The target was a metal-dependent hydrolase from Euryarchaeota: MIITDNHMHLDPQGLGIEAAKKFQRAGGTHLFIIYKYAEDYGINVKNEKDFERAYDIVIKMCKRVNDRTDLKAYCIIGIHPAEVVELYKKYGEKKTWDLCMKTFDIIAEKYVEKEIVGIGEIGRPHFPVSDEIMEFSQKVMNEGLKLSRELNCAVQLHLESFENREKFYELEKTVKRYGKKERVIKHFAPPEIKIFEEIEIMPSVIASENNIRKAIKEGNRFLMETDYIDDLKRPGAVMGPKTVPRTTLKLLRAGVLDEEDIFRIHKENIEKVYGIDLNKP

The starting design was a 69-residue minibinder: MEEHIPELERKAEEMVASGDPKAEQFGHHLGNVKRYLAAVRNGTLSEDLADLRKEMAQNAFRSSFDLLQ

Modelled complex:
Amino acid sequence: MIITDNHMHLDPQGLGIEAAKKFQRAGGTHLFIIYKYAEDYGINVKNEKDFERAYDIVIKMCKRVNDRTDLKAYCIIGIHPAEVVELYKKYGEKKTWDLCMKTFDIIAEKYVEKEIVGIGEIGRPHFPVSDEIMEFSQKVMNEGLKLSRELNCAVQLHLESFENREKFYELEKTVKRYGKKERVIKHFAPPEIKIFEEIEIMPSVIASENNIRKAIKEGNRFLMETDYIDDLKRPGAVMGPKTVPRTTLKLLRAGVLDEEDIFRIHKENIEKVYGIDLNKP
Amino acid sequence: MEEHIPELERKAEEMVASGDPKAEQFGHHLGNVKRYLAAVRNGTLSEDLADLRKEMAQNAFRSSFDLLQ
Repeated sequence: MIITDNHMHLDPQGLGIEAAKKFQRAGGTHLFIIYKYAEDYGINVKNEKDFERAYDIVIKMCKRVNDRTDLKAYCIIGIHPAEVVELYKKYGEKKTWDLCMKTFDIIAEKYVEKEIVGIGEIGRPHFPVSDEIMEFSQKVMNEGLKLSRELNCAVQLHLESFENREKFYELEKTVKRYGKKERVIKHFAPPEIKIFEEIEIMPSVIASENNIRKAIKEGNRFLMETDYIDDLKRPGAVMGPKTVPRTTLKLLRAGVLDEEDIFRIHKENIEKVYGIDLNKP
Repeated sequence: MEEHIPELERKAEEMVASGDPKAEQFGHHLGNVKRYLAAVRNGTLSEDLADLRKEMAQNAFRSSFDLLQ
């Protein structure tokens, strides 16, 4: 039985491999390890090669999970919108734009070399910023969407809260213009499965029992994730590393999910949106 | 890098007191160095990622020093 967590942040200075082993022991089989910020890897960004050094740490960690466990781990790297905002404030618009574009070239290279399977996180800040900075962040997000389309690779979006239906249609418009909707994943999505199906964007839902019960009432075209933050000072700040397999198996036993739902959510939806084969005997 | 920690701590205090805009970033990197060294001293680190933890600490140490320039 394939059980996949679509969004984990593992940290060599956190539980690291032990968090992956906890996921495996709980019944997990596949996980996506997501880049954070360069500063979380000890790097002060001055140019695009600094981003590459940070990316190489998370890529090596992903390879180490594959070597030390029976899991299949995949790596996702990007330029987080909070990091874009910080760079804008530090270097201004022109230098930050040049830096981001050169960094997207590095991301493309890592994808072509098969070191990663997608781009993420990119998007817009969920905290207050000036209209100028929000517009700049949107432009950077648009270029990340274009790269996803060009490479035909998955992209995970970080966006502000979806408070009304207009937000879904605004996202649809942006993705139609710049990206490839079949490759777009909304990270930390609300369990509004019908509207995500309507706009043809893949929702990745935080794996609380309540969220999954709500999502499955509308359909099974979604992914499950924890957004696990691997920080020894903040263990399980969002969800713990075992939550996806535990919630999946609990709801299977309760008859809320059936084996067809599990196959679709944890295997088929993943394979379709990433364009990869989770083929495991 | 351990022999430099007292100097870096003093610099961090000076940056906070003066309202230096780099103070938060400097403190973050210094915190990473100290976290690595404490974990090594405590003997609780898994060997599986020891090389990457060391690399991250060396990065954080360099970044701390760069922010003083």

The binder's second and third helices lay against target loops carrying P12, Q13, G42, I43 and N44, and against the helical surface around target I57 and M61. Nearby, binder D48, D51, E55 and D66 formed salt bridges with target lysines and arginines. All structures and outcomes described here were computed rather than measured.

## Variant 1: D51->T/M56->L

Binder D51 formed a salt bridge with target R64, while M56 rested against target P12, Q13, Y41 and I57. Against the target, D51->T/M56->L was predicted to perform far worse than the starting design. No reliable binding pose emerged. Losing the salt bridge may have contributed, but either mutation could have been responsible.

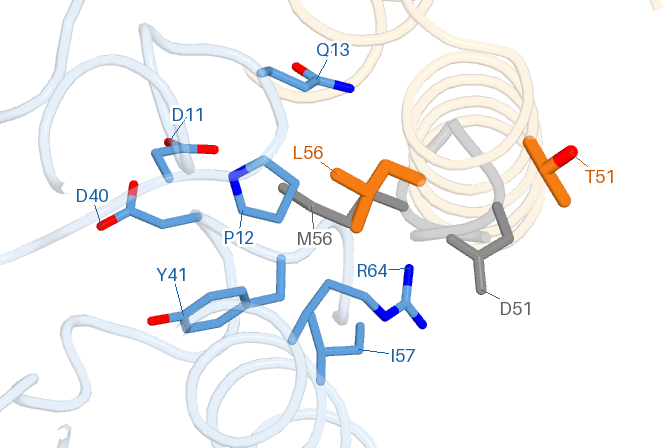
D51->T/M56->L overlaid on the earlier pose, with old side chains in gray, new ones in orange and target residues, including Y41 and R64, in blue. The close-ups each come from a single predicted structure, whose polar contacts are dashed; the discussion ignores those that don't recur across predictions.

## Variant 2: H28->R/Y36->Q

Binder H28 touched target E39 and hydrogen-bonded to its backbone, while Y36 only grazed target Q13. The variant's modelled binding paralleled that of the starting design, which was retained. R28 formed a salt bridge with target E39 and Q36 hydrogen-bonded to target Q13, but binder Q25 and H29 lost contact with E39. The gains and losses may have cancelled.

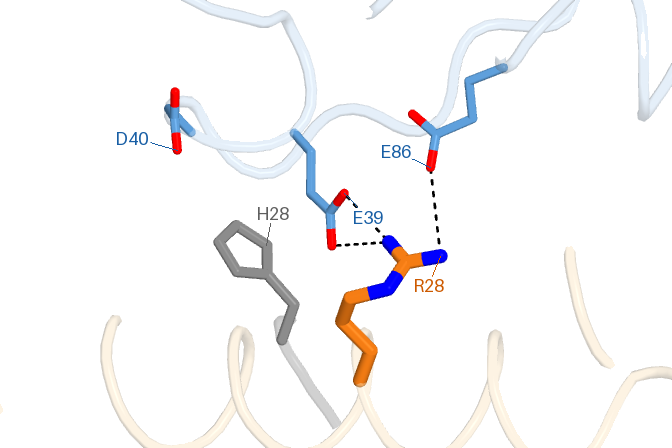
H28->R beside target E39, D40 and E86.

## Variant 3: R62->E

Binder R62 sat close to another positive residue, target R53. R62->E rendered the binder far less potent in the prediction, leaving no dependable pose. The contacts did not explain this, since reversing the charge would ordinarily relieve repulsion.

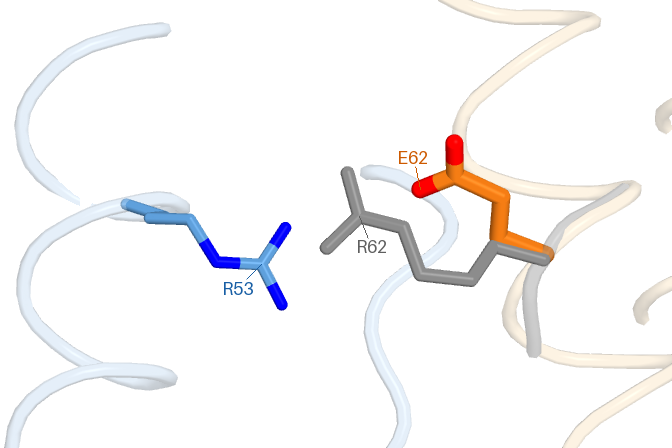
R62->E overlaid on the earlier pose, near target R53.

## Variant 4: L52->Y/R53->P

Binder L52 nestled against target P12, K60 and M61. Binder R53 touched target P12 and Q13 and hydrogen-bonded to the P12 backbone. In the modelled complex, L52->Y/R53->P was a strongly affinity-reducing change, and the binder could not be placed with confidence. Tyrosine may have been too bulky, or proline may have distorted the third helix.

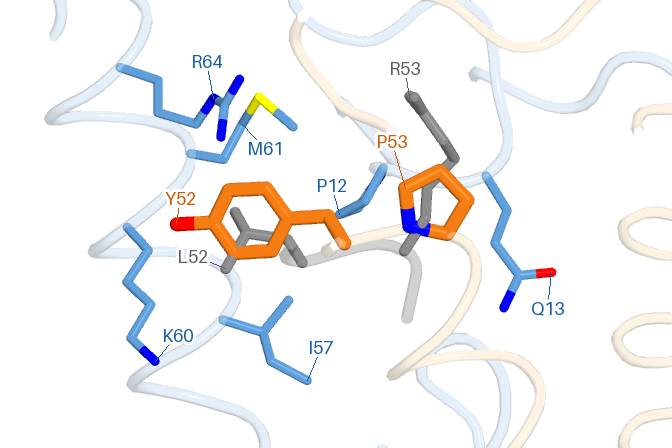
L52->Y/R53->P with target P12, Q13, K60 and M61.

## Variant 5: D51->L/N59->L

Binder D51 paired with target R64. N59 lay against target G42 and I43 and hydrogen-bonded to target R53 and the Y41 backbone. D51->L/N59->L was computed to be sharply affinity-lowering, with no credible pose. Leucine side chains cannot form salt bridges or hydrogen bonds, so the loss could have arisen at either position.

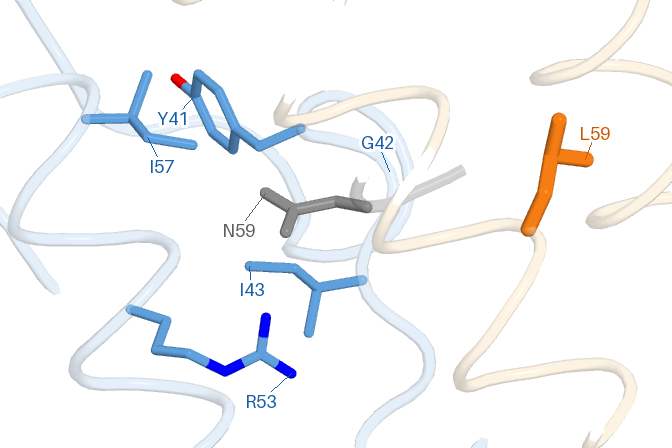
N59->L overlaid on the earlier pose, among target Y41, G42, I43 and R53.

## Variant 6: M56->V

Binder M56 occupied the patch formed by target P12, Q13, Y41 and I57. With M56->V, the binder was expected to bind more avidly, and this became the best design so far. Valine kept the same partners. Elsewhere, binder H29 gained a hydrogen bond to target N44 and binder N32 reached target Q13, although H29, L49 and L52 each gave up some packing. The compact side chain probably let the helices settle more favorably.

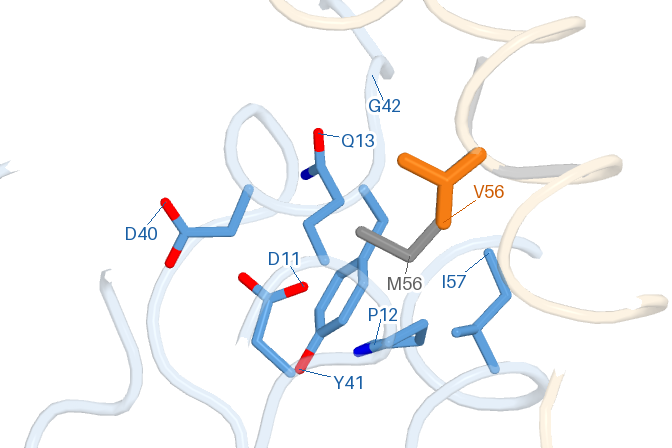
M56->V surrounded by target P12, Q13, Y41 and I57.

## Variant 7: H29->Y/S63->L

Binder H29 touched target G42 and hydrogen-bonded to N44, while binder S63 hydrogen-bonded to the G42 backbone. H29->Y/S63->L performed far worse in the prediction than the best design so far, yielding no trustworthy pose. Either larger side chain may have crowded this target loop, and leucine also lacked serine's hydroxyl.

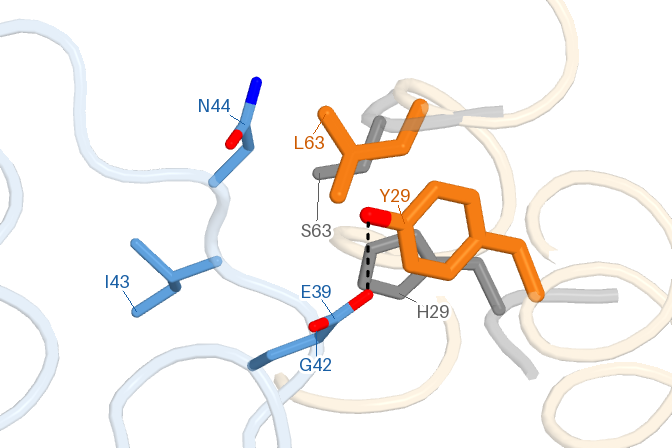
H29->Y/S63->L beside target E39, G42, I43 and N44.

## Variant 8: R53->E/D66->E

Binder R53 leaned on target P12 and Q13, and binder D66 formed a salt bridge with target K46. The variant's predicted binding outperformed the best design so far, and both mutations were carried forward with V56. E53 still touched target P12, while E66 kept the salt bridge and added a hydrogen bond to target N44. Backbone hydrogen bonds also appeared from binder N32 to target Q13 and from binder S63 to target N44. Glutamate's longer reach at position 66 may have helped, but neither mutation was tested alone.

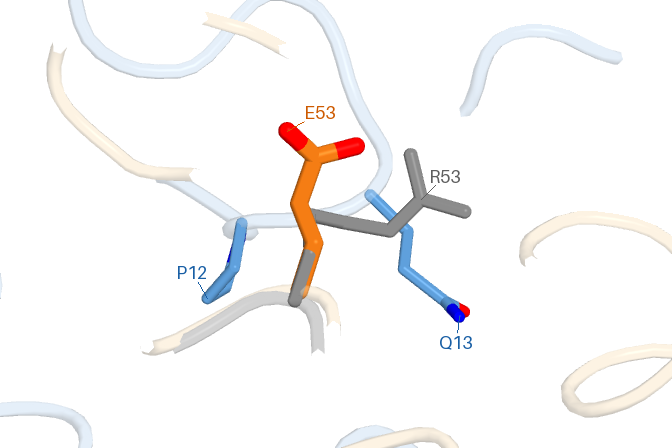
R53->E next to target P12 and Q13.

## Variant 9: D51->R/E53->F

Binder D51 still paired with target R64, and binder E53 touched target P12. D51->R/E53->F left the binder with far lower computed potency and no convincing pose. Arginine probably turned attraction to R64 into repulsion, though the bulky phenylalanine could also have interfered.

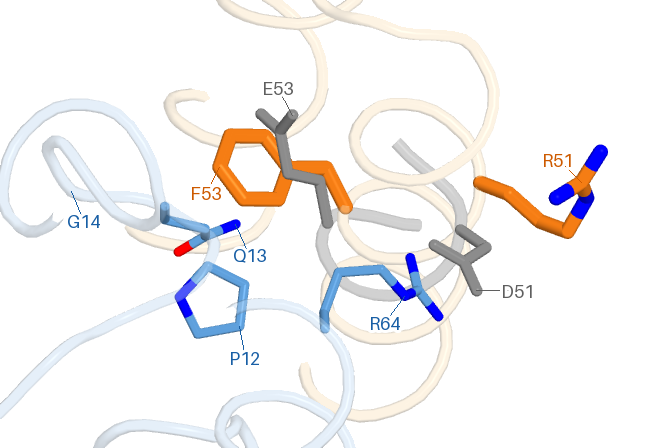
D51->R/E53->F overlaid on the earlier pose, near target P12, Q13 and R64.

## Variant 10: S63->Q

Binder S63 hydrogen-bonded to the target backbone at G42 and N44. For the modelled complex, S63->Q was an affinity-reducing change, so serine stayed. Glutamine touched N44 and bonded to its backbone but lost the bond to G42. Binder A60 also lost its backbone bond to G42, and binder Q25 let go of target E39. The longer side chain likely prevented a close approach to the loop.

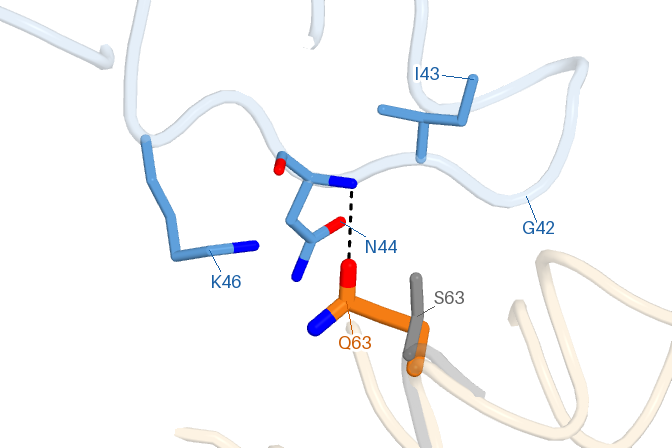
S63->Q alongside target G42, I43, N44 and K46.

## Variant 11: H28->E/R62->K

Binder H28 contacted target E39, and binder R62 lay near target R53. H28->E/R62->K was predicted to be severely affinity-lowering, and its pose was uncertain. Target E39 may have repelled the new glutamate. Alternatively, position 62 may have needed arginine itself, which would also fit variant 3.

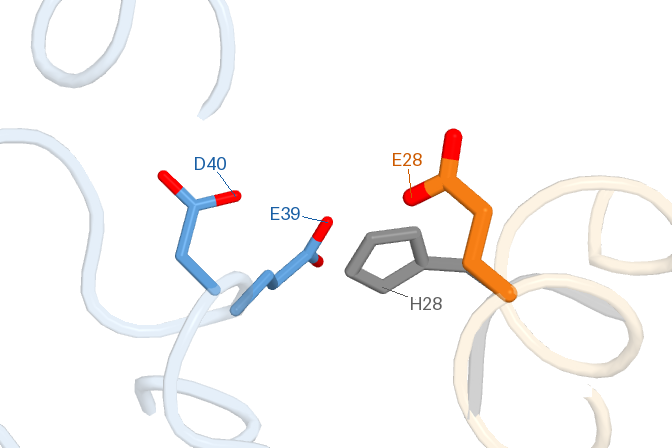
H28->E overlaid on the earlier pose, beside target E39 and D40.

## Variant 12: E55->L/A57->E

Binder E55 rested on target I57 and formed a salt bridge with target K60, while binder A57 scarcely reached target Q13. With E55->L/A57->E, the binder was expected to bind far less avidly than the best design so far. No reliable complex was obtained. The missing salt bridge or a poor fit for glutamate in alanine's space could have accounted for this.

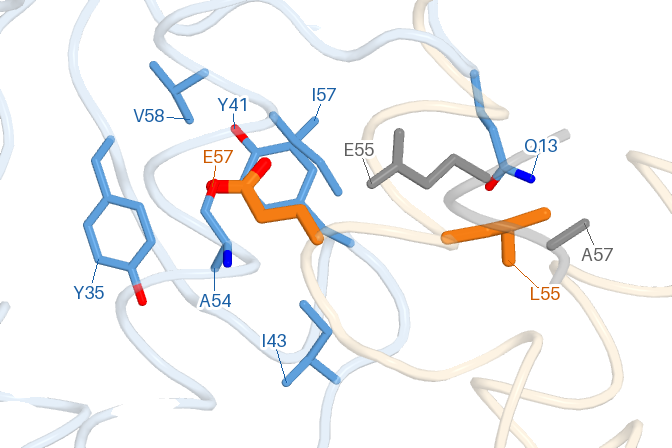
E55->L/A57->E overlaid on the earlier pose, with target Q13, Y41 and I57.

## Variant 13: V56->L

Binder V56 sat against target P12, Q13 and Y41. Against the target, V56->L was predicted to perform worse than the best design so far, so valine stayed. Leucine kept Q13 and Y41 but lost P12, and a new contact between binder L67 and target N44 did not compensate. Together with variant 6, this suggested that the patch suited a short hydrophobic side chain better than a longer one.

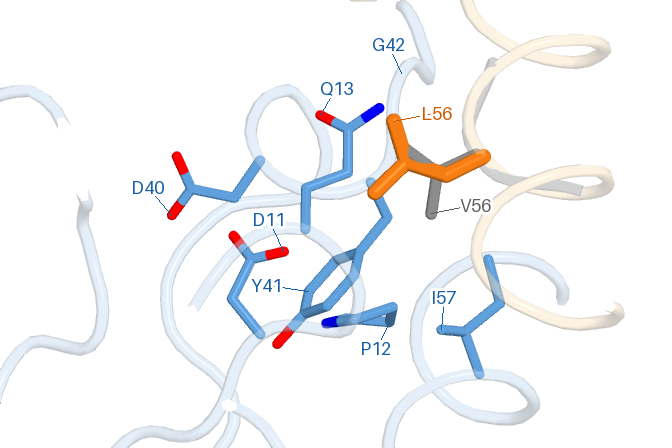
V56->L among target P12, Q13, Y41 and I57.

## Variant 14: N32->R/L49->M

Binder N32 touched target Q13 and made a backbone hydrogen bond with it. L49, in the loop before the third helix, lay against target G16, I17, M61 and R64. The variant's modelled binding outperformed the best design so far, and both mutations were kept.

R32 retained the backbone bond and added a salt bridge with target D11, plus hydrogen bonds to Q13 and the D40 backbone. M49 settled against target P12, I17 and M61. Binder R35 engaged target Q13 and L232 and no longer sat near the positive K233, although binder Q25 lost target E39. Arginine's reach into an acidic patch was a plausible benefit, but methionine's flexible packing may also have mattered.

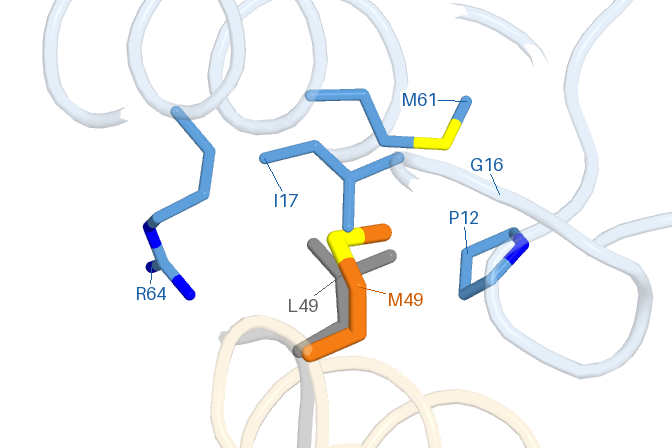
L49->M with target P12, G16, I17, M61 and R64.

## What the target favored

The best design overall carried N32->R/L49->M/R53->E/M56->V/D66->E. It had a confidently modelled interface and was predicted to bind far better than the start.

Its sequence was: MEEHIPELERKAEEMVASGDPKAEQFGHHLGRVKRYLAAVRNGTLSEDMADLEKEVAQNAFRSSFELLQ

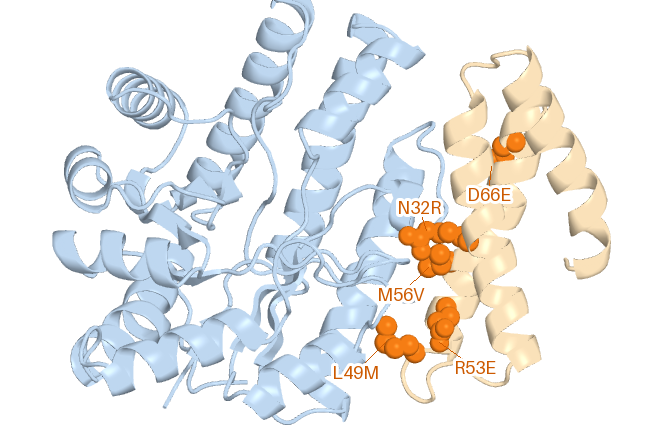
The final complex, with the target in pale blue, the binder in pale orange and side chains that differ from the start as orange spheres.

The predictions favored a closely fitted hydrophobic center, with binder M49, L52 and V56 covering target P12, I17, Y41 and M61. Around it, they favored acidic binder residues facing positive target residues: D48 with K21 and R68, D51 with R64, E55 with K60, and E66 with K46. Along the target loops, they favored hydrogen bonding from binder H29, N59 and S63, with the long, positive R32 reaching target D11.

Single mutations gave the clearest guidance, favoring compact valine at binder position 56, small polar serine at 63, and arginine over glutamate at 62 despite its positive neighbor. Paired mutations argued more tentatively against removing the acids at 51 and 55, placing an acid opposite target E39, putting proline in the third helix, or setting bulky hydrophobic side chains against the target's G42 to N44 loop.